Target, a DUF6504 domain-containing protein from unclassified Austwickia (possibly a single domain of it): MRCMNEPIAVVLDEDVPVAFTWRGRSYVVREVLDHWRERRAWWRTALEAGDLVAEDLEERVWRVAASPGRALATGVYDLGRSRAWRLVRIAD

Starting nanobody (VHH): QVQLQESGGGLVQAGGSLRLSCAASGSVSSNNHMTWYRQAPGKQREWVATMTKSGTLNYASSVEGRFTLSRDNAKNTVYLQMNSLKPEDTAVYYCNLLQDKEMYWGQGTQVTVSS

Predicted structure:
Amino acid sequence: MRCMNEPIAVVLDEDVPVAFTWRGRSYVVREVLDHWRERRAWWRTALEAGDLVAEDLEERVWRVAASPGRALATGVYDLGRSRAWRLVRIAD
Amino acid sequence: QVQLQESGGGLVQAGGSLRLSCAASGSVSSNNHMTWYRQAPGKQREWVATMTKSGTLNYASSVEGRFTLSRDNAKNTVYLQMNSLKPEDTAVYYCNLLQDKEMYWGQGTQVTVSS
């Protein structure tokens, strides 16, 4: 898994990711593999912001299998949500 | 096959309004997500708004409060009402349908917002 920290836009249906857009490319969620909560790198955030809220300290992470089109291979992506969505990790 | 046709684009002054339409035809089911994307010259395609199969409305933060999705009672047509338009809203707007894990794209409609 490669660590990332890039903004994404996620389409939710009934609170479950069904698609996302990353670097101008749209990905279809083929399967939700797992979801959990993670602590963000709170030391960095706390020092820079001066204030903390619960949403800034934790991220809800969705591990998804997704592809930008049916002709392209499915990858595994960790989509994290706090106040905003970001791409957390990419497999392979 | 599914075909999508956007319409309603044009030239408008800043602060003005436009309504875009996306009409879907062909093998369209009731289980789809309809999404608007936009792309300005030289920029990446940007997600704008989605109406999901469950009826949930999602908006990009840059357009929330100014753009509104709605659906015609006749089905298969989704509207994007764009109010308080700004020059940065200038782009080709594309309709997208996600059905059975497959995306279909329209050819786009140009929106130009002059200052």
């Amino acid at each position: 898994m490669r660590c990332m920290n890039e903004p994404i836009a996620v389409v939710l249906d009934e609170d479950v990711p069904v698609a996302f857009t990353w670097r101008g490319r749209s990905y279809v969620v083929r399967e939700v593999l797992d979801h959990w909560r993670e602590r963000r790198a709170w030391w960095r955030t706390a020092l820079e912001a001066g204030d903390l809220v619960a949403e800034d300290l934790e991220e809800r992470v969705w591990r998804v299998a997704a592809s930008p089109g049916r002709a392209l291979a499915t990858g595994v992506y960790d989509l994290g949500r706090s106040r905003a969505w970001r791409l957390v990790r990419i497999a392979d | 096959q599914v075909q999508l046709q956007e319409s309603g684009g044009g030239l408008v002054q800043a602060g003005g309004s436009l309504r875009l339409s996306c009409a879907a035809s062909g093998s369209v089911s009731s289980n789809n997500h309809m999404t608007w994307y936009r792309q300005a010259p030289g920029k990446q395609r940007e997600w704008v708004a989605t109406m999901t199969k469950s009826g949930t409305l999602n908006y990009a933060s840059s357009v929330e409060g100014r753009f509104t999705l709605s659906r015609d009672n006749a089905k298969n047509t989704v509207y994007l009402q764009m109010n308080s338009l700004k020059p940065e809203d200038t782009a080709v707007y594309y309709c997208n349908l996600l059905q059975d894990k497959e995306m279909y794209w329209g050819q786009g409609t140009q929106v130009t917002v002059s200052s």

The site lies mainly on target strands spanning A9 to R30, with loop residues E14, R23, G24 and R70. It combines hydrophobic side chains (V11, V18, V28) with polar and charged ones (D13, S26, R30, R70). Initially, the nanobody's CDR1 and CDR2 meet the region around D13, its framework reaches A9, V11, R23, G24 and S26, and CDR3 lies along S26 to R30 and beside R70.

Numbering is sequential along each chain rather than by antibody convention, and all substitutions are in the binder. The structures and binding effects are all model predictions, so experiments might show something different.

## Candidate 1

What does H33P/S54T, in CDR1 and CDR2, do to the starting design?

Prediction: The pair is predicted to be damaging. H33 rests against target D13 and V18, whereas proline only grazes V11. T54 lacks the serine's hydrogen bond to target D13, and binder T52 loses its own. Leaving that carboxylate without these partners probably explains the decline.

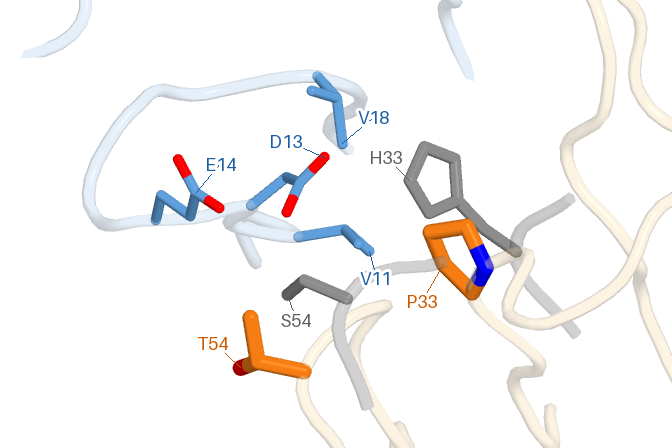
H33P/S54T near target V11, D13, E14 and V18, with old side chains gray, new ones orange and target residues blue. Only one of the repeated predictions is pictured each time, with dashes for its possible hydrogen bonds; only those that persist from model to model count as bonds in the text.

## Candidate 2

How does the starting design respond to T52K/L98I, in CDR2 and CDR3?

Prediction: The predicted effect is strongly negative. T52 had hydrogen-bonded to target D13 and L98 had leaned on V28, but the variant cannot be placed reliably. Lysine may be too long despite its complementary charge, or isoleucine's branching may fit poorly.

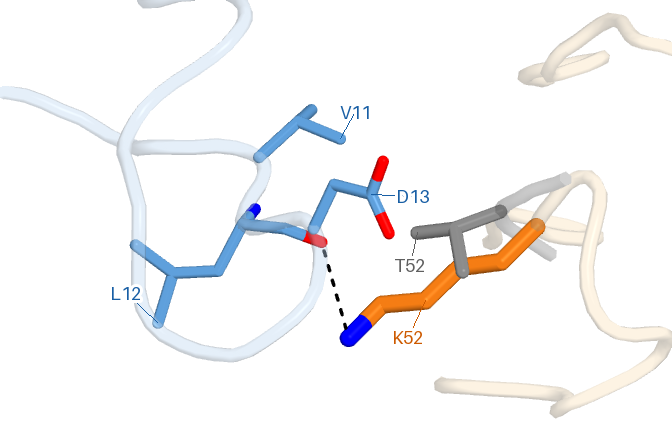
T52K beside target V11, L12 and D13.

## Candidate 3

What follows from T52S/D100N, in CDR2 and CDR3?

Prediction: This is a better predicted binder and becomes the working design. S52 keeps the hydrogen bond to target D13, while position 100 has no steady contact before or after. The binder's S54 backbone gains a bond to D13, and framework R45 bonds to target S26 and the G24 backbone. Shedding a methyl group may let CDR2 settle, although removing the charge at 100 could also contribute.

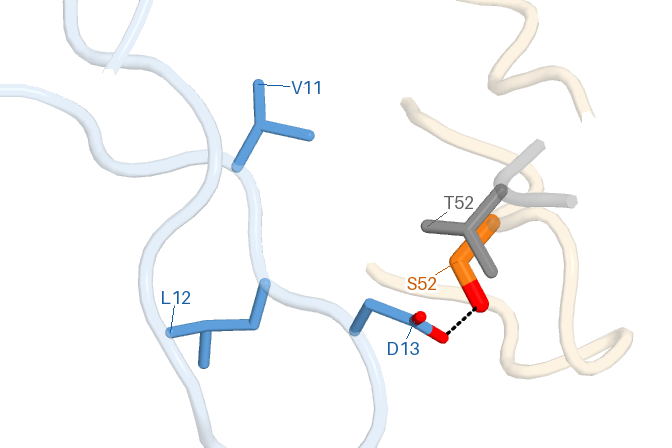
T52S beside target V11, L12 and D13.

## Candidate 4

How does the working design fare with S54L/Y104R, in CDR2 and CDR3?

Prediction: The change is computed to be highly unfavorable. Leucine still meets target E14, but the bonds from position 54 to D13 vanish, as does binder R45's bond to S26. New contacts with target V11 and T21 do not compensate. Neither residue at 104 steadily touches the target, so the lost hydroxyl is the more visible explanation.

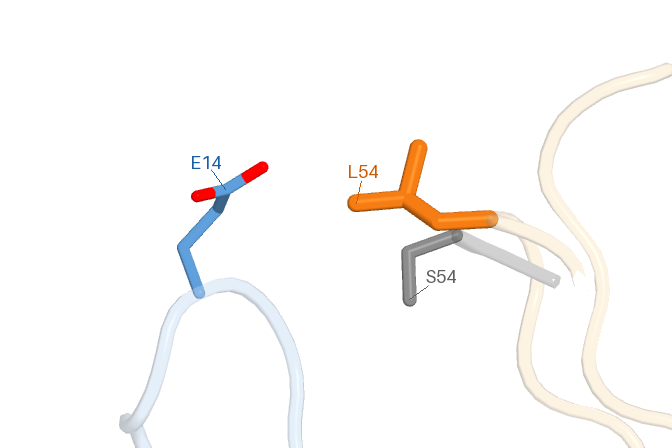
S54L near target E14, with the old binder laid onto the new pose.

## Candidate 5

What is the effect of M34R/N58D, in CDR1 and CDR2?

Prediction: The pair is predicted to be advantageous and joins T52S/D100N in the working design. Position 34 has no steady target contact in either form. N58 brushes target L12, and D58 brushes both V10 and L12. Such faint contacts do not explain the gain.

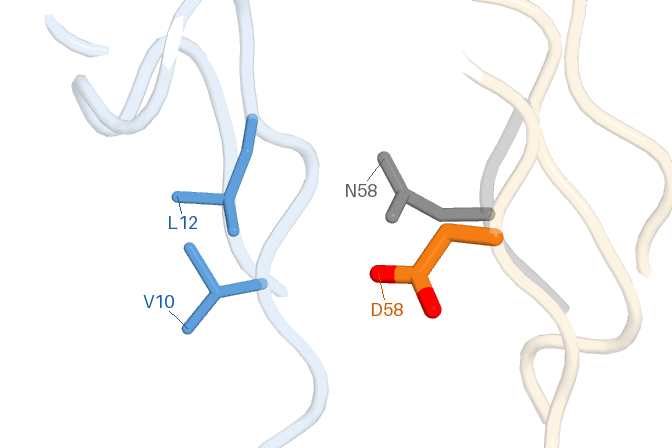
N58D beside target V10 and L12.

## Candidate 6

What happens when CDR2 takes S52T/D58T?

Prediction: The result is a poorer predicted binder. S52 now only skims target L12 and D13, and threonine does likewise. T58 gives up the light contact with target V10 and L12, and the binder's N100 backbone loses a hydrogen bond to R70. These losses may matter, but neither substitution can be singled out.

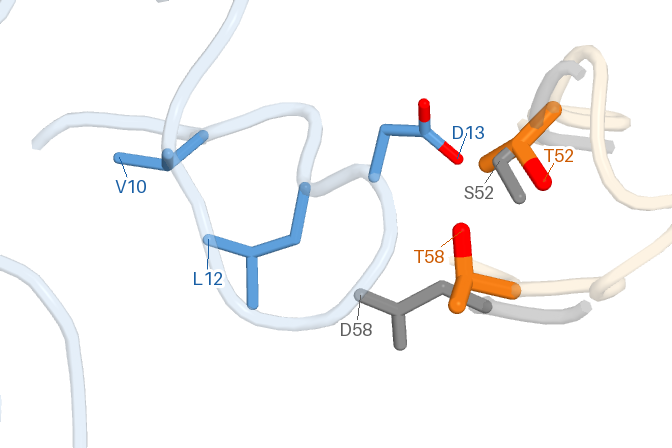
S52T/D58T with target V10, L12 and D13.

## Candidate 7

How does L98V/E102I, within CDR3, compare with the working design?

Prediction: It is predicted to be severely damaging. In the working design, L98 sits against target V18 and V28, and E102 forms a salt bridge with R70. No dependable complex emerges for the variant. Valine has less reach and isoleucine has no charge, so both anchors could be weakened.

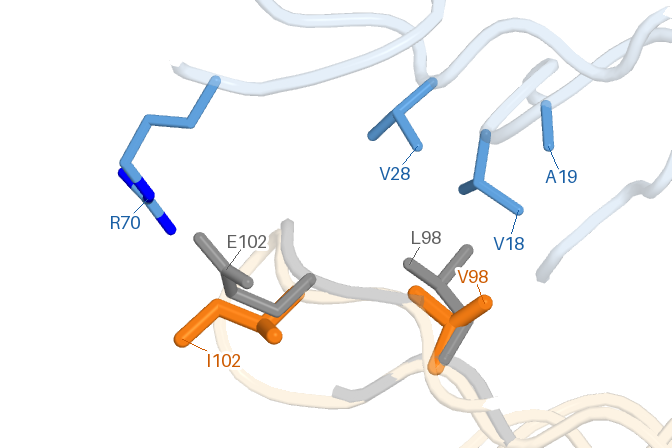
L98V/E102I laid onto the earlier design's pose, with target V18, A19, V28 and R70.

## Candidate 8

What comes of T50V/N100D, in CDR2 and CDR3?

Prediction: The predicted effect is large and negative. V50 meets target V11 just as threonine does, and D100 keeps the backbone bond to R70, so the contacts leave the result unexplained. Threonine and valine have similar shapes, which suggests a cost from the missing hydroxyl or from the restored charge at 100.

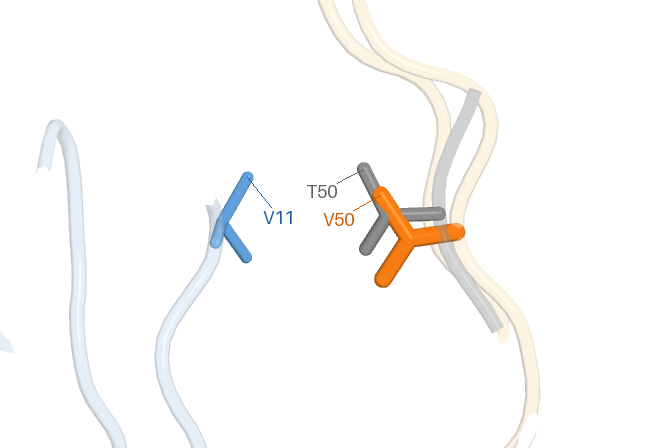
T50V beside target V11.

## Candidate 9

Where does T35R/S52V, in CDR1 and CDR2, leave the design?

Prediction: It becomes a far poorer predicted binder. T35 had lightly touched target V11, and S52 had skimmed L12 and D13. The variant's position on the target is uncertain. Light contact need not mean spare room: arginine may crowd the interface, or valine may be ill suited beside the acidic D13.

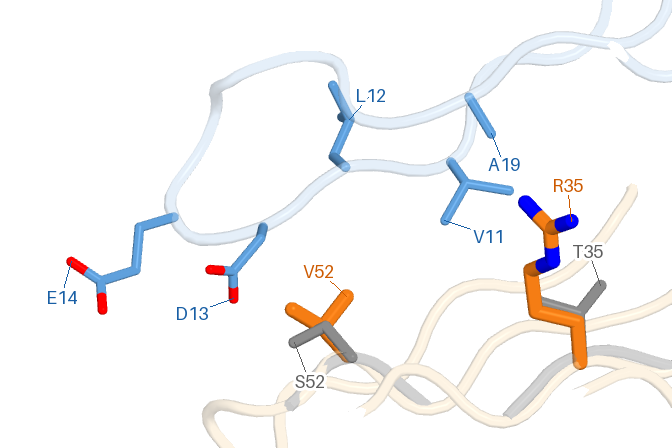
T35R/S52V laid onto the earlier design's pose, with target V11, L12, D13, E14 and A19.

## Candidate 10

What does S54N/N100Y do in CDR2 and CDR3?

Prediction: The pair is predicted to be tolerated, with about the same result, and is not carried forward. N54 loses the bond to target D13 and just grazes E14. Y100 retains the backbone bond to R70, which needs no particular side chain. Binder H33 gains contact with target V11 and a bond to the L12 backbone, perhaps offsetting contacts lost by binder Q44, T50 and K101.

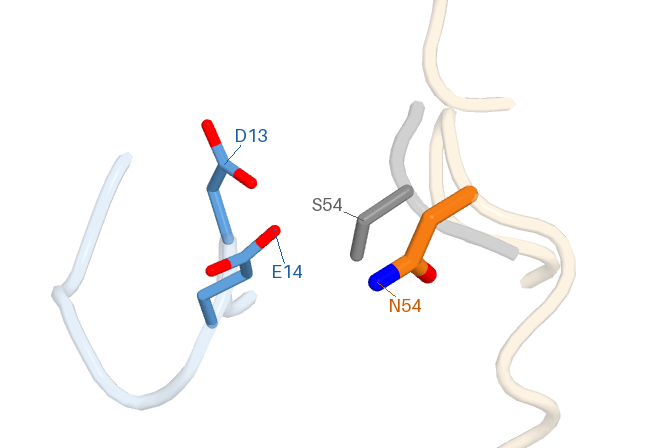
S54N beside target D13 and E14.

## Candidate 11

How does H33R/S54N, in CDR1 and CDR2, turn out?

Prediction: It is computed to be very unfavorable. H33 had lain against target D13 and V18, with S54 bonded to D13, and the variant finds no trustworthy placement. Because S54N is tolerated alongside N100Y, suspicion falls on H33R. A long arginine may not fit where the compact ring does, even with an acid nearby.

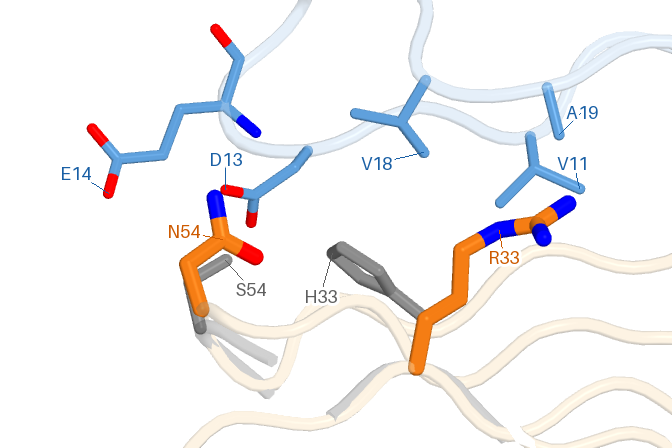
H33R/S54N laid onto the earlier design's pose, with target V11, D13, E14, V18 and A19.

## Candidate 12

What results from H33V/M103H, in CDR1 and CDR3?

Prediction: This is a much poorer predicted binder. Its modelled complex is too uncertain to show what replaces H33 against target D13 and V18, or M103 against S26 and V28. Valine cannot reproduce a polar ring, and histidine is stiffer and more polar than methionine, so either could be responsible.

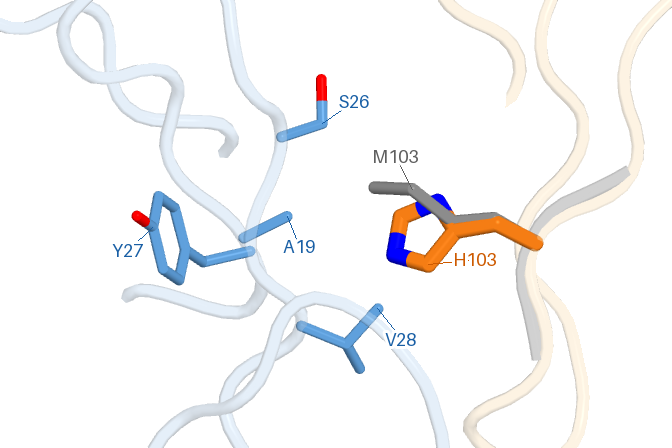
M103H laid onto the earlier design's pose, with target A19, S26, Y27 and V28.

## Candidate 13

How does the working design take S52I/K101W, in CDR2 and CDR3?

Prediction: The substitutions are predicted to be highly damaging. K101 had run alongside target R30 and hydrogen-bonded to the V29 and R30 backbone, while S52 had lain near D13. The variant has no reliable bound arrangement. Tryptophan probably cannot reproduce lysine's bonding, and isoleucine adds nonpolar bulk beside an acid.

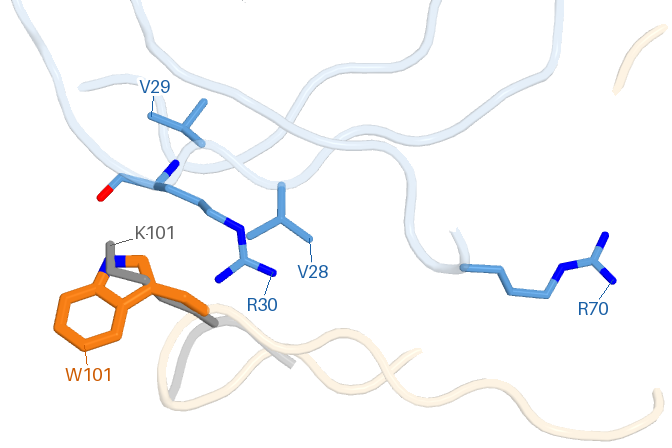
K101W with target V28, V29, R30 and R70.

## Candidate 14

What happens when CDR3 carries K101D/M103I?

Prediction: The predicted effect is sharply negative. D101 forms a salt bridge with target R30 but forfeits the hydrogen bonds to V29 and R30. I103 keeps target V28 and loses S26, as do binder R45 and W105. The new charge pair and a bond from binder Y37 to target T21 apparently cannot repay these losses along the strand.

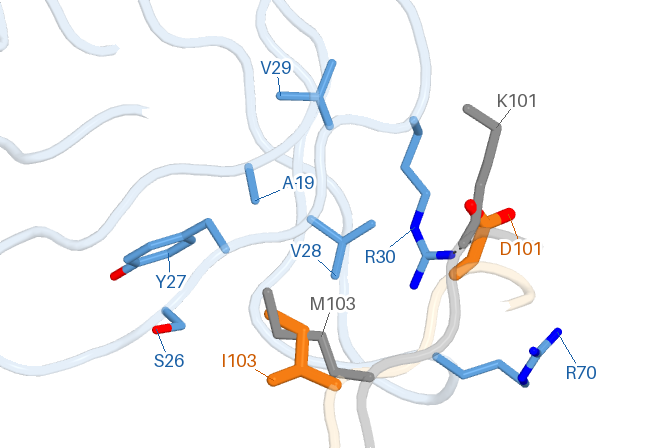
K101D/M103I with target A19, S26 to R30, and R70.

## Candidate 15

What is the outcome of T35G/M103L, in CDR1 and CDR3?

Prediction: The pair is computed to be strongly unfavorable. T35 had brushed target V11 and M103 had covered S26 and V28, but the new contacts cannot be assigned with confidence. Glycine may loosen the nanobody's local structure, or branched leucine may fail to follow the surface as methionine does.

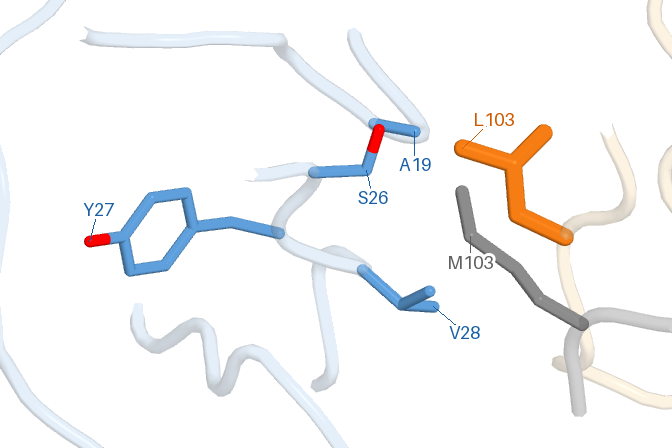
M103L laid onto the earlier design's pose, with target A19, S26, Y27 and V28.

## Candidate 16

How does S54T/K101S, in CDR2 and CDR3, affect the design?

Prediction: It is predicted to be very damaging. T54 trades the hydrogen bond to target D13 for glancing contact with D13 and E14. S101 still bonds to R30 through its own backbone but seems too short to reach the target's V29 and R30 backbone. Bonds from binder R45 to target S26 and from N100 to R70 also disappear.

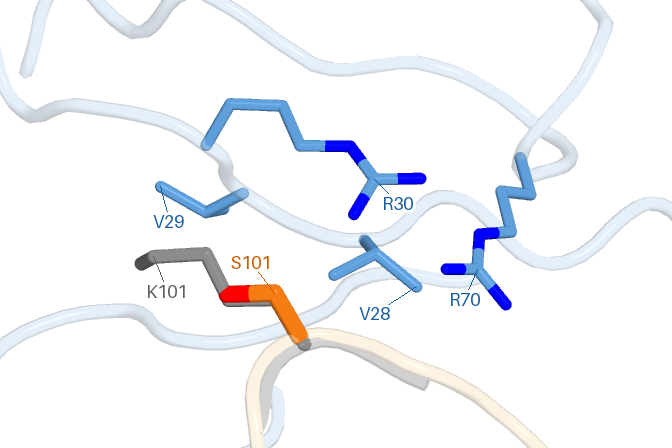
K101S with target V28, V29, R30 and R70.

## The final design

The best design overall is candidate 5, which carries M34R/T52S/N58D/D100N. It is a far better predicted binder than the start, and its interface is modelled with moderate confidence.

Final sequence: QVQLQESGGGLVQAGGSLRLSCAASGSVSSNNHRTWYRQAPGKQREWVATMSKSGTLDYASSVEGRFTLSRDNAKNTVYLQMNSLKPEDTAVYYCNLLQNKEMYWGQGTQVTVSS

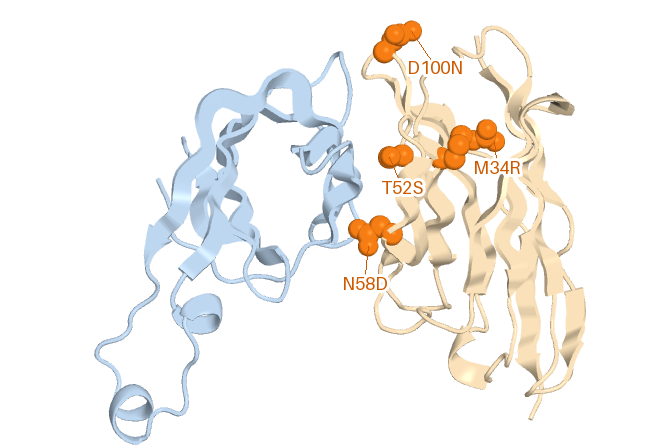
The whole final complex, with the target pale blue, the binder pale orange and side chains that differ from the start as orange spheres.

## What this target wants

In CDR3, the predictions favor hydrophobic side chains with reach: L98 against target V18 and V28, and flexible M103 across S26 and V28. They also favor a long hydrogen-bond donor, K101, for the target's V29 and R30 backbone, and an acid, E102, for R70. Framework Q44, R45, W47 and W105 extend the interface over target A9, R23, G24 and S26.

Around target D13, they favor the binder's H33 ring, small polar S52 and S54, and a salt bridge from K53, with T50 against nearby V11. The gains come from the pairs T52S/D100N and M34R/N58D, which leave most of the main contact residues intact.

The predictions argue against bulky residues at binder position 52, threonine or leucine at 54, and replacing H33, T35, T50, L98, K101, E102 or M103, even to add a complementary charge. Since every substitution comes paired with another, these preferences for single positions remain inferences.